# Shaping a Minibinder Against CysZ

The target was a protein from Pasteurellaceae annotated as the sulfate transport protein CysZ, possibly just one domain of it.

Target sequence: MKRTTLTHPNPVLRGNNEMVLNYLSQVQKCIRKLEEMGLYVINVHFEHIKPKVRVQPNHNTKELEKTARAMRYILGNDGQRFDEWQMMVEGIKVVWRSYVQ

Starting minibinder, 93 residues: GRIVKLRIDVILRKNGEEIKKTFYGKLAYSKDGTPYWFFGEEDPDLDPDDYVEFDSEDDEEIEKIIELMKNFIIDYFKEEGYDAEVEIYKLKQ

Modelled complex:
């Protein structure tokens, strides 16, 4: 490749591309850690370039809810009463919805 | 169609102390047509696959859902030992 920096006059755009690639690398590390924790990804959502990973609620999320690692951050009702929880894994916000009995 | 975005101001009182909290919420219908509402300290995302928008004739239903939310918030904090004053504001669409 023979392109020089003179043909790319907007360094902000280069910075965002690098930041996105760094986030994708962090998401990969996050997902590998989630697999070790028995947590299974439903989707990865990007707010602009910042990712958030949603996992399937299961027995492991229930155990995490009993610890300081997970924090309830949303209360709601979609026909059933639910909370949403968040946890940081490899610098990535991981979230799940938990229906209240 | 539309969803409704909310700011929720709460004043909590317990043992002569007063705490002010601001929450953000959203209203829609769920996929099966029931009221769908939620709130948190940050503006929560609404998954486009999870809801049905209100139509132009739903203003009375929206107000009923807001009252349900207000009553829930009051009851939630009452179980924590607080007297709660709740004001809910619709945000611009």
């Amino acid at each position: 490749m023979k392109r020089t920096t003179l043909t790319h006059p907007n360094p902000v755009l280069r910075g965002n591309n690098e930041m996105v690639l760094n986030y994708l690398s962090q998401v990969q590390k996050c997902i590998r850690k989630l697999e070790e924790m028995g947590l299974y990804v439903i989707n990865v959502h990007f707010e602009h370039i910042k990712p958030k990973v949603r996992v399937q609620p299961n027995h492991n999320t229930k155990e995490l809810e009993k610890t300081a690692r997970a924090m309830r951050y949303i209360l709601g009702n979609d026909g059933q009463r639910f909370d949403e929880w968040q946890m940081m894994v490899e610098g990535i916000k991981v979230v799940w919805r938990s229906y209240v009995q | 169609g539309r969803i409704v975005k909310l700011r929720i101001d709460v004043i909590l009182r317990k043992n002569g102390e007063e705490i002010k909290k601001t929450f953000y919420g959203k209203l829609a219908y769920s996929k099966d047509g029931t009221p769908y509402w939620f709130f948190g300290e940050e503006d929560p995302d609404l998954d486009p696959d999870d809801y049905v928008e209100f139509d132009s004739e739903d203003d009375e239903e929206i107000e009923k859902i807001i009252e349900l939310m207000k009553n829930f918030i009051i009851d939630y904090f009452k179980e924590e030992g607080y007297d709660a004053e709740v004001e809910i504001y619709k945000l611009k669409q």

The site lay mostly on the target's β-strands, where nonpolar Ile74, Leu75 and Phe82 sat among charged side chains. The binder's third strand paired with the backbone of target Leu75 and Asn77, while a loop and the first helix made further contacts.

All structures and binding effects described here were computed, and none was measured. Each mutant was made from, and compared with, the best design up to that point, called the parent sequence. Swaps always refer to binder residues.

## 1. Tyr36Leu + Phe72Asp + Tyr76Arg

With Tyr36Leu + Phe72Asp + Tyr76Arg, predicted binding went up. On the helix, two aromatics resting on target Leu75 gave way to charged residues. Asp72 formed a salt bridge with target Arg81 and a hydrogen bond with Asn77. Arg76 still lay against Leu75, but also reached the target's Asp83 and Phe82 backbone, despite nearby target arginines. On the strand, Leu36 kept the tyrosine's packing without its hydrogen bond to target Arg97.

Binder Asp47, Asp50 and Glu79 gained salt bridges too, suggesting a better overall charge match. This mutant became the parent sequence.

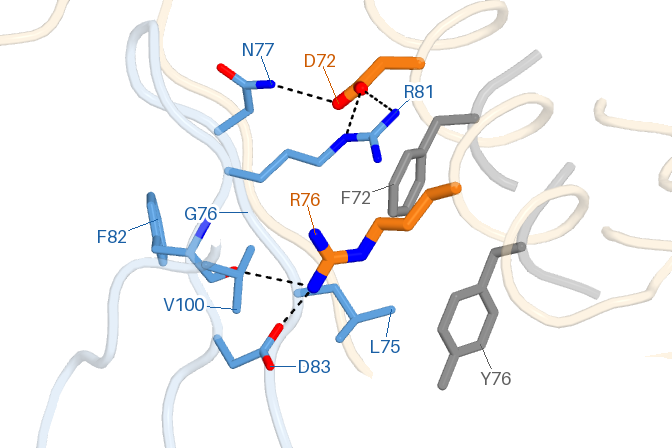
Tyr76Arg and Phe72Asp near target Leu75, Asn77, Arg81 and Asp83, with old side chains gray, new ones orange and target residues blue. Only one of the repeated predictions is pictured each time, with dashes for its possible hydrogen bonds; a bond that most other predictions lack is treated as absent in the text.

## 2. Arg76Lys + Glu80Arg

Predicted affinity after Arg76Lys + Glu80Arg stood far below that of the parent sequence. No reliable bound arrangement emerged. Helix residue Glu80 had paired with target Arg72, so reversing its charge may have caused repulsion, while lysine offered fewer hydrogen-bond donors than Arg76.

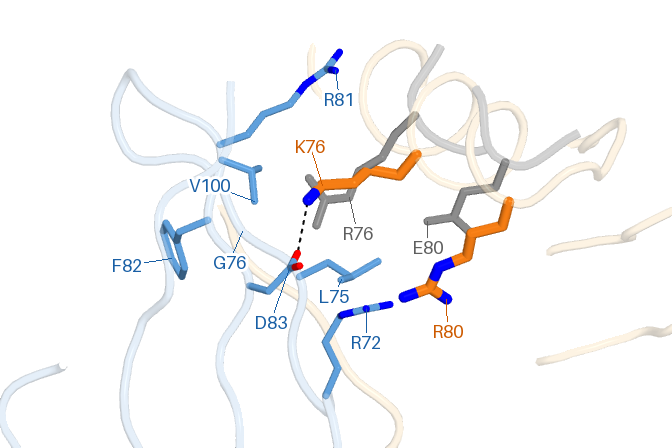
Arg76Lys and Glu80Arg near target Arg72, Arg81 and Asp83.

## 3. Trp37Tyr + Arg76Lys

Once Trp37Tyr + Arg76Lys was introduced, the design became a much weaker binder in the model and could not be placed with confidence. Strand residue Trp37 had lain against target Asn77. Lys76 was shared with the previous mutant, hinting that positive charge alone could not replace arginine's branched tip.

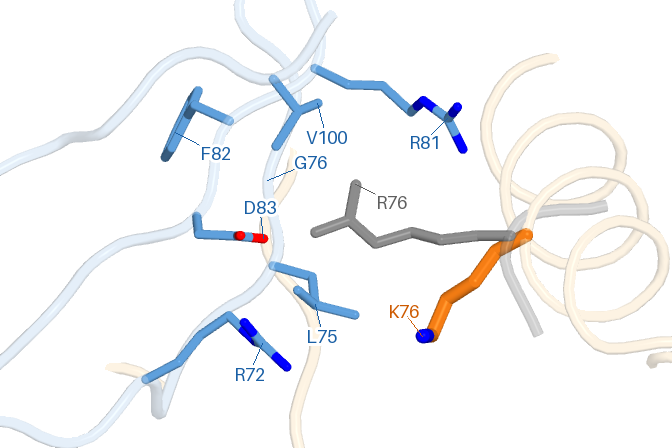
Arg76Lys beside target Leu75, Phe82 and Asp83.

## 4. Gly40Ala + Asp72Phe + Lys90Glu

In the computed complex, Gly40Ala + Asp72Phe + Lys90Glu bound far less favorably than the parent sequence. Ala40 reached target Ile74, and position 90 stayed outside the interface. Phe72 leaned on target Arg81 but could not pair with its charge, and binder Arg76 lost its hydrogen bond to target Phe82. These polar losses plausibly outweighed the new packing.

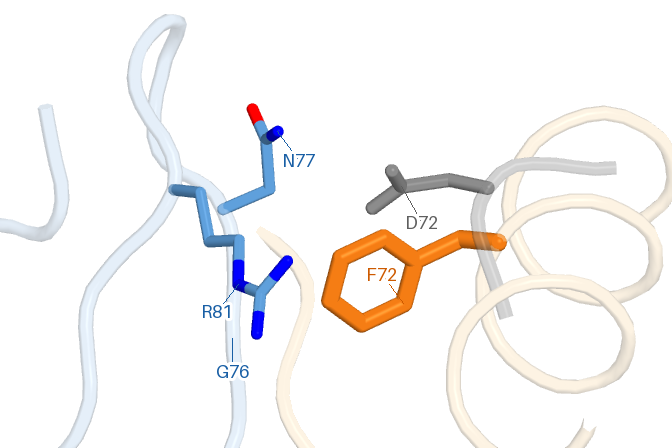
Asp72Phe beside target Gly76, Asn77 and Arg81.

## 5. Trp37Tyr + Asp43Glu + Asp72Phe

Trp37Tyr + Asp43Glu + Asp72Phe was predicted to make a looser binder than the parent sequence. Tyr37 preserved the contacts with target Asn77, and loop position 43 had no lasting partner. The likelier cause was Phe72, which again traded polar bonds for packing as binder Arg76 let go of the target's Phe82 backbone.

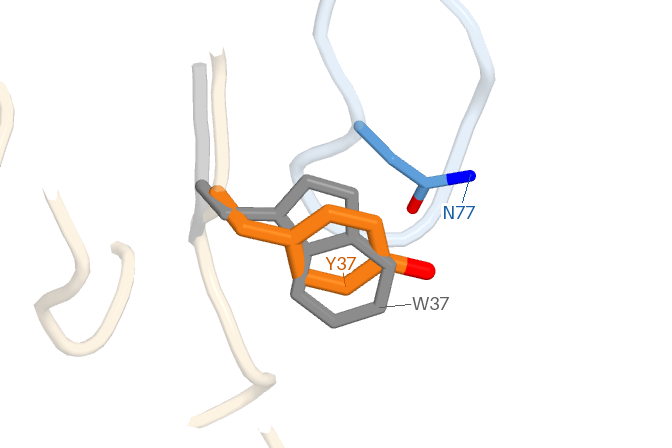
Trp37Tyr next to target Asn77.

## 6. Phe38His

With Phe38His made, recognition of the target was expected to continue about unaltered. Histidine covered target Ile74 and Phe82 as phenylalanine had, so this strand position apparently tolerated a more polar ring. The swap was not carried forward.

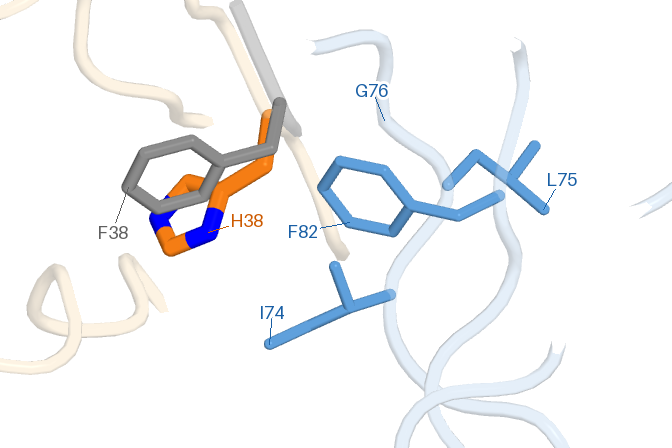
Phe38His beside target Ile74 and Phe82.

## 7. Pro35Asn + Phe39Leu + Asp72Gln

With Pro35Asn + Phe39Leu + Asp72Gln, predicted binding fell sharply. The complex was too uncertain to show new contacts. Pro35 had only grazed the target but may have stiffened the strand, Phe39 had rested on target Leu75, and neutral Gln72 could not supply a salt bridge to target Arg81.

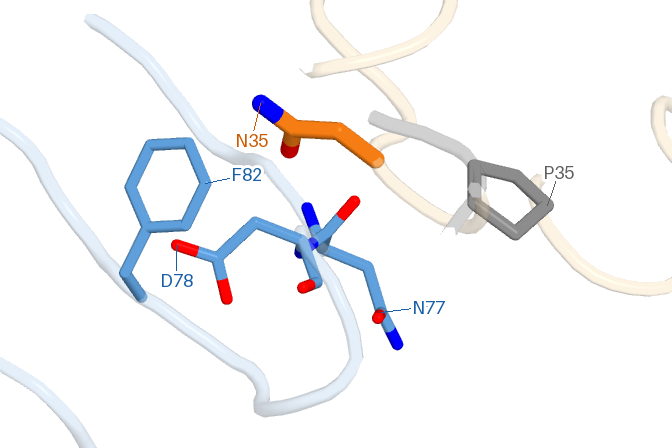
Pro35Asn near target Asn77, Asp78 and Phe82.

## 8. Trp37Phe + Asp47Glu + Asp72Leu

Modelled affinity after Trp37Phe + Asp47Glu + Asp72Leu stood far below the parent sequence's. Phe37 retained its contacts, and the binder's longer Glu47 added target His45 and Lys52 to its partners. The evident loss was on the helix, where Leu72 gave up the bonds to target Arg81 and Asn77. Extra loop contacts apparently did not compensate.

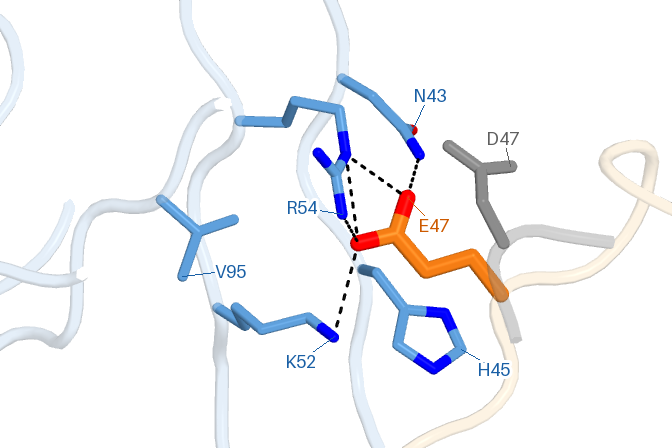
Asp47Glu among target Asn43, His45, Lys52 and Arg54.

## 9. Asp45Phe

Once Asp45Phe was introduced, the design became a weaker binder by prediction. Loop residue Asp45 had paired with target Lys52 while sitting near the like charge of target Glu47. Phenylalanine instead packed against the target's His45 and Glu47, suggesting that the acid's attraction had been worth more than the ring's packing.

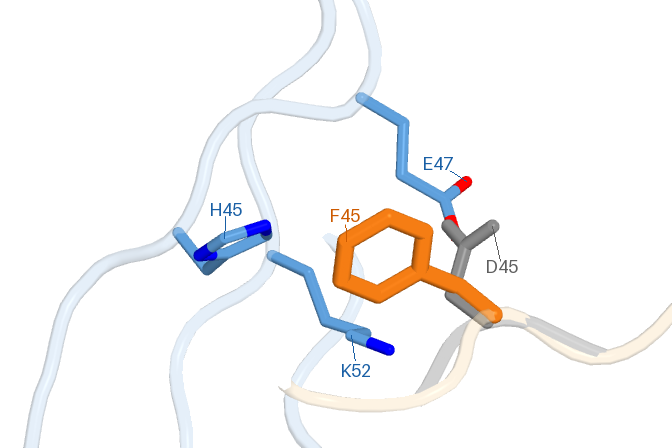
Asp45Phe near target His45, Glu47 and Lys52.

## 10. Asp45Glu

In the modelled complex, Asp45Glu bound more favorably than the parent sequence. Longer by one methylene, glutamate avoided target Glu47 but only brushed Lys52, losing the salt bridge. The extra reach may have let the acid settle more comfortably, though the contacts did not clearly explain the gain. This mutant became the parent sequence.

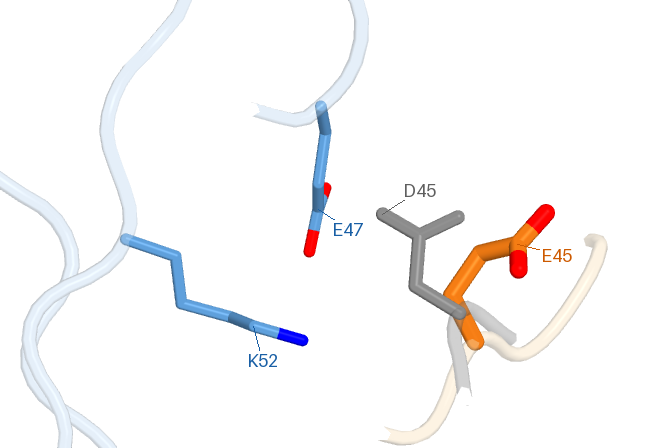
Asp45Glu with target Glu47 and Lys52.

## 11. Leu36Phe + Asp72Val + Glu80Lys

Leu36Phe + Asp72Val + Glu80Lys was predicted to loosen binding greatly, and no dependable complex was found. The mutant enlarged a strand residue beside target Phe82 and removed two helix acids that had faced target Arg81 and Arg72, probably spoiling the charge match.

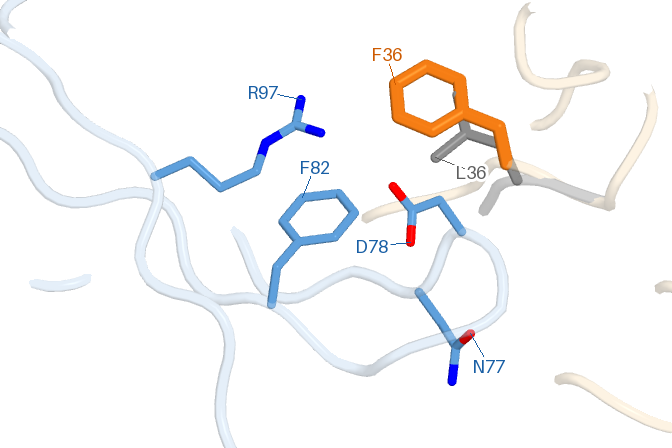
Leu36Phe, overlaid on the parent sequence's pose, near target Asp78, Phe82 and Arg97.

## 12. Arg76Tyr

With Arg76Tyr made, recognition was expected to deteriorate severely. Tyrosine kept the packing on target Leu75 but lost the contact with Arg81, the salt bridge to Asp83 and the hydrogen bonds to the target backbone at Gly76 and Phe82. This lone swap isolated the importance of binder Arg76, whose guanidinium group can engage several oxygen atoms at once.

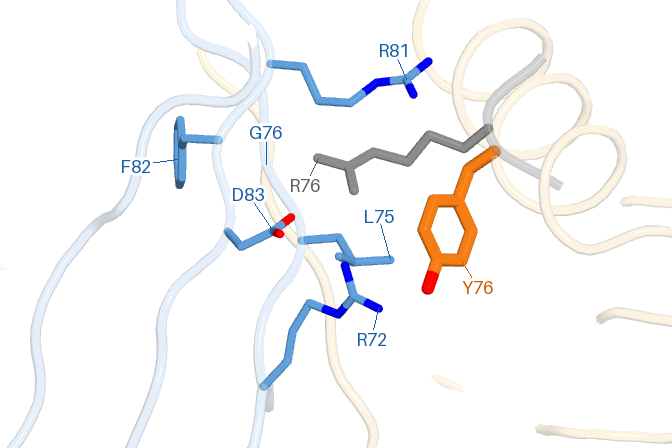
Arg76Tyr among target Leu75, Gly76, Phe82 and Asp83.

## 13. Pro35Tyr + Asp72Lys + Arg76Phe

With Pro35Tyr + Asp72Lys + Arg76Phe, computed binding dropped steeply, leaving the binder's placement uncertain. Besides replacing the strand proline, the mutant removed Arg76's polar tip and put a positive charge where Asp72 had met target Arg81, possibly repelling it.

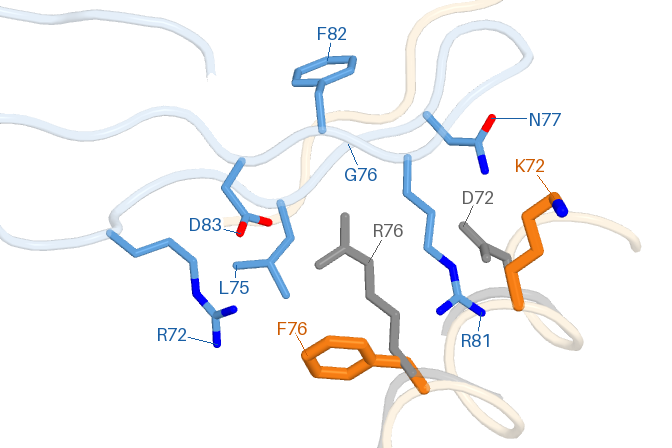
Arg76Phe and Asp72Lys, overlaid on the parent sequence's pose, near target Asn77, Arg81 and Asp83.

## 14. Thr34Asn + Phe39Leu + Glu80Tyr

Predicted affinity after Thr34Asn + Phe39Leu + Glu80Tyr stood below that of the parent sequence. Asn34 kept the hydrogen bond to the target's Asp78 backbone. Leu39 maintained strand pairing but no longer packed against target Leu75, and Tyr80 lost the salt bridge to target Arg72. Either loss could have mattered, as could several lost loop contacts.

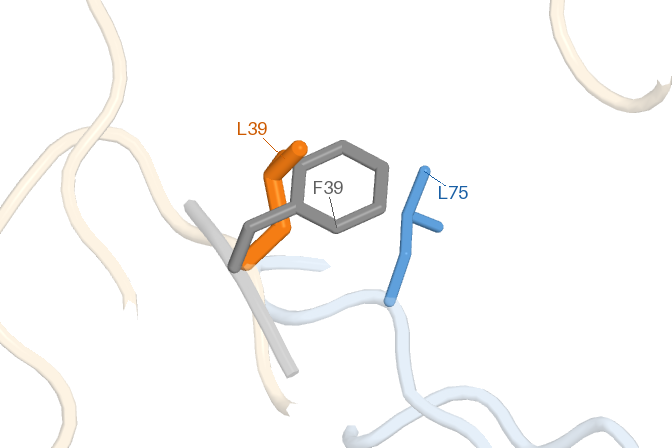
Phe39Leu beside target Leu75.

## 15. Leu36Tyr + Asp50Asn

Once Leu36Tyr + Asp50Asn was introduced, the modelled binder became weaker. Tyr36 regained its hydrogen bond to target Arg97, but loop residue Asn50 lost the salt bridge to that same arginine. Arg97 may have preferred a charged partner, although neither swap was tried alone.

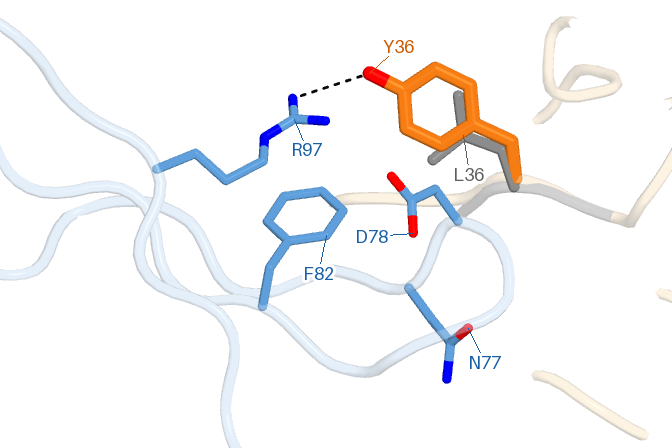
Leu36Tyr near target Asp78, Phe82 and Arg97.

## 16. Ile19Glu + Gly40Ala + Arg76Tyr

In the computed complex, Ile19Glu + Gly40Ala + Arg76Tyr bound much less favorably than the parent sequence. Position 19 made no lasting target contact, and Ala40 touched target Ile74. Tyr76 retained only the packing on target Leu75, while binder Asp47, Asp72 and Glu80 each lost a salt bridge. Judging from mutant 12, Arg76Tyr could have sufficed to cause the decline.

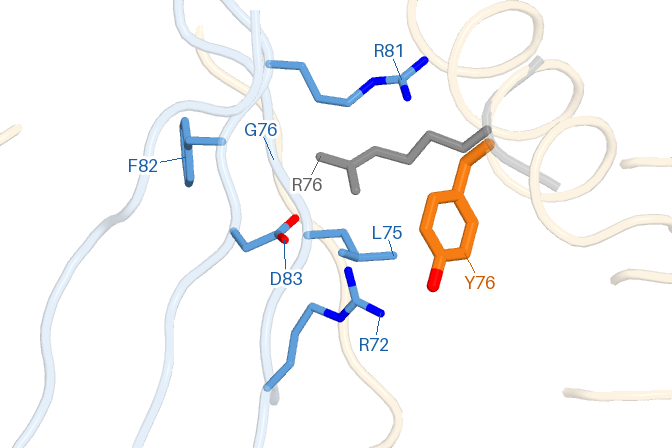
Arg76Tyr near target Arg72, Leu75, Arg81 and Asp83.

## 17. Phe38Ile + Arg76Phe

Phe38Ile + Arg76Phe was predicted to make a far looser binder than the parent sequence. Ile38 packed against target Ile74 and Phe82, so suspicion fell on the helix. There Phe76, like tyrosine, kept only target Leu75, and binder Asp72 lost its pairing with target Arg81.

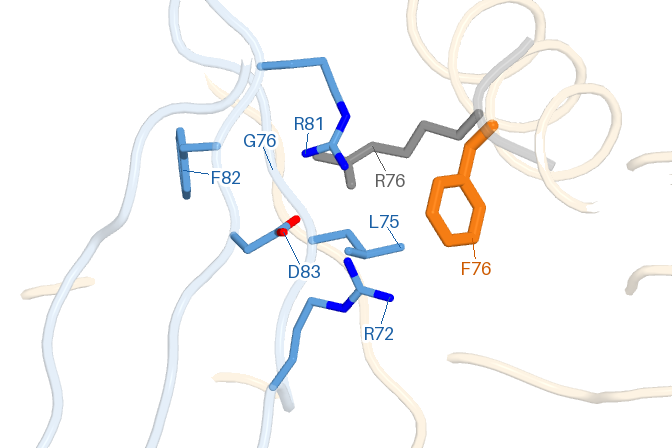
Arg76Phe beside target Leu75, Arg81 and Asp83.

## 18. Phe38Lys + Phe39Trp

With Phe38Lys + Phe39Trp made, recognition was expected to improve. Where Phe38 had touched target Ile74, lysine laid its hydrocarbon stem across Ile74 and Phe82 and added a salt bridge to target Glu84, despite the target's nearby Arg54 and Arg97. Trp39 preserved both backbone pairing and packing with target Leu75, while binder Asp72 lost its hydrogen bond to target Asn77. The gain could have come from the new charge pair, the larger ring or both. Both swaps were kept.

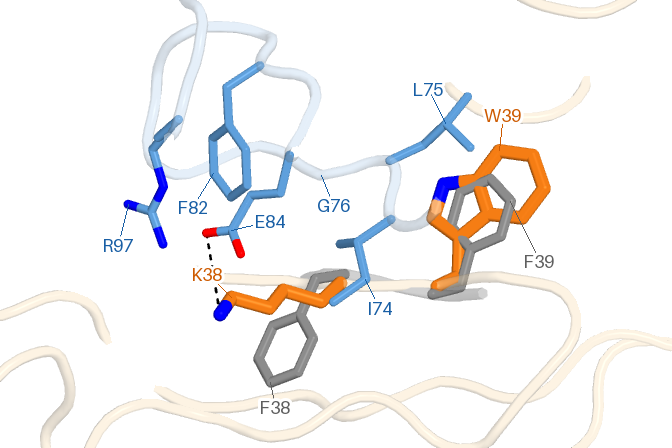
Phe38Lys and Phe39Trp among target Ile74, Leu75, Phe82 and Glu84.

## What the target wanted

Mutant 18 was the best design overall, with predicted binding far better than at the start. It carried Tyr36Leu + Phe38Lys + Phe39Trp + Asp45Glu + Phe72Asp + Tyr76Arg.

Final sequence: GRIVKLRIDVILRKNGEEIKKTFYGKLAYSKDGTPLWKWGEEDPELDPDDYVEFDSEDDEEIEKIIELMKNDIIDRFKEEGYDAEVEIYKLKQ

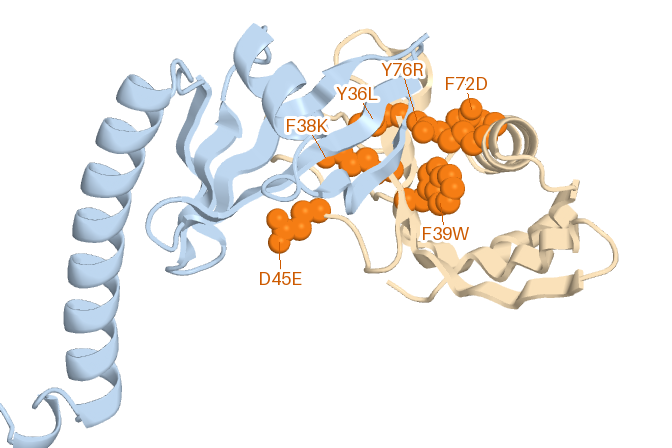
The final complex, with the target pale blue, the binder pale orange and side chains that differ from the start as orange spheres.

The predictions favored a binder strand paired with the target through positions 37 and 39, both aromatic, with Leu36 and Lys38 covering nonpolar surface and the lysine also reaching target Glu84. On the helix, the clearest preference was for Arg76, which combined packing, backbone hydrogen bonds and a salt bridge to target Asp83.

Around this core, the predictions favored acids facing the target's basic residues: glutamate over aspartate or phenylalanine at binder position 45, aspartates at 47 and 50, and Asp72 and Glu79 opposite target Arg81. Every mutant that replaced binder Asp72 or Glu80 fared worse, although always alongside other swaps. The changes to avoid were an aromatic ring in place of Arg76 and, less certainly, neutralizing or reversing those acids.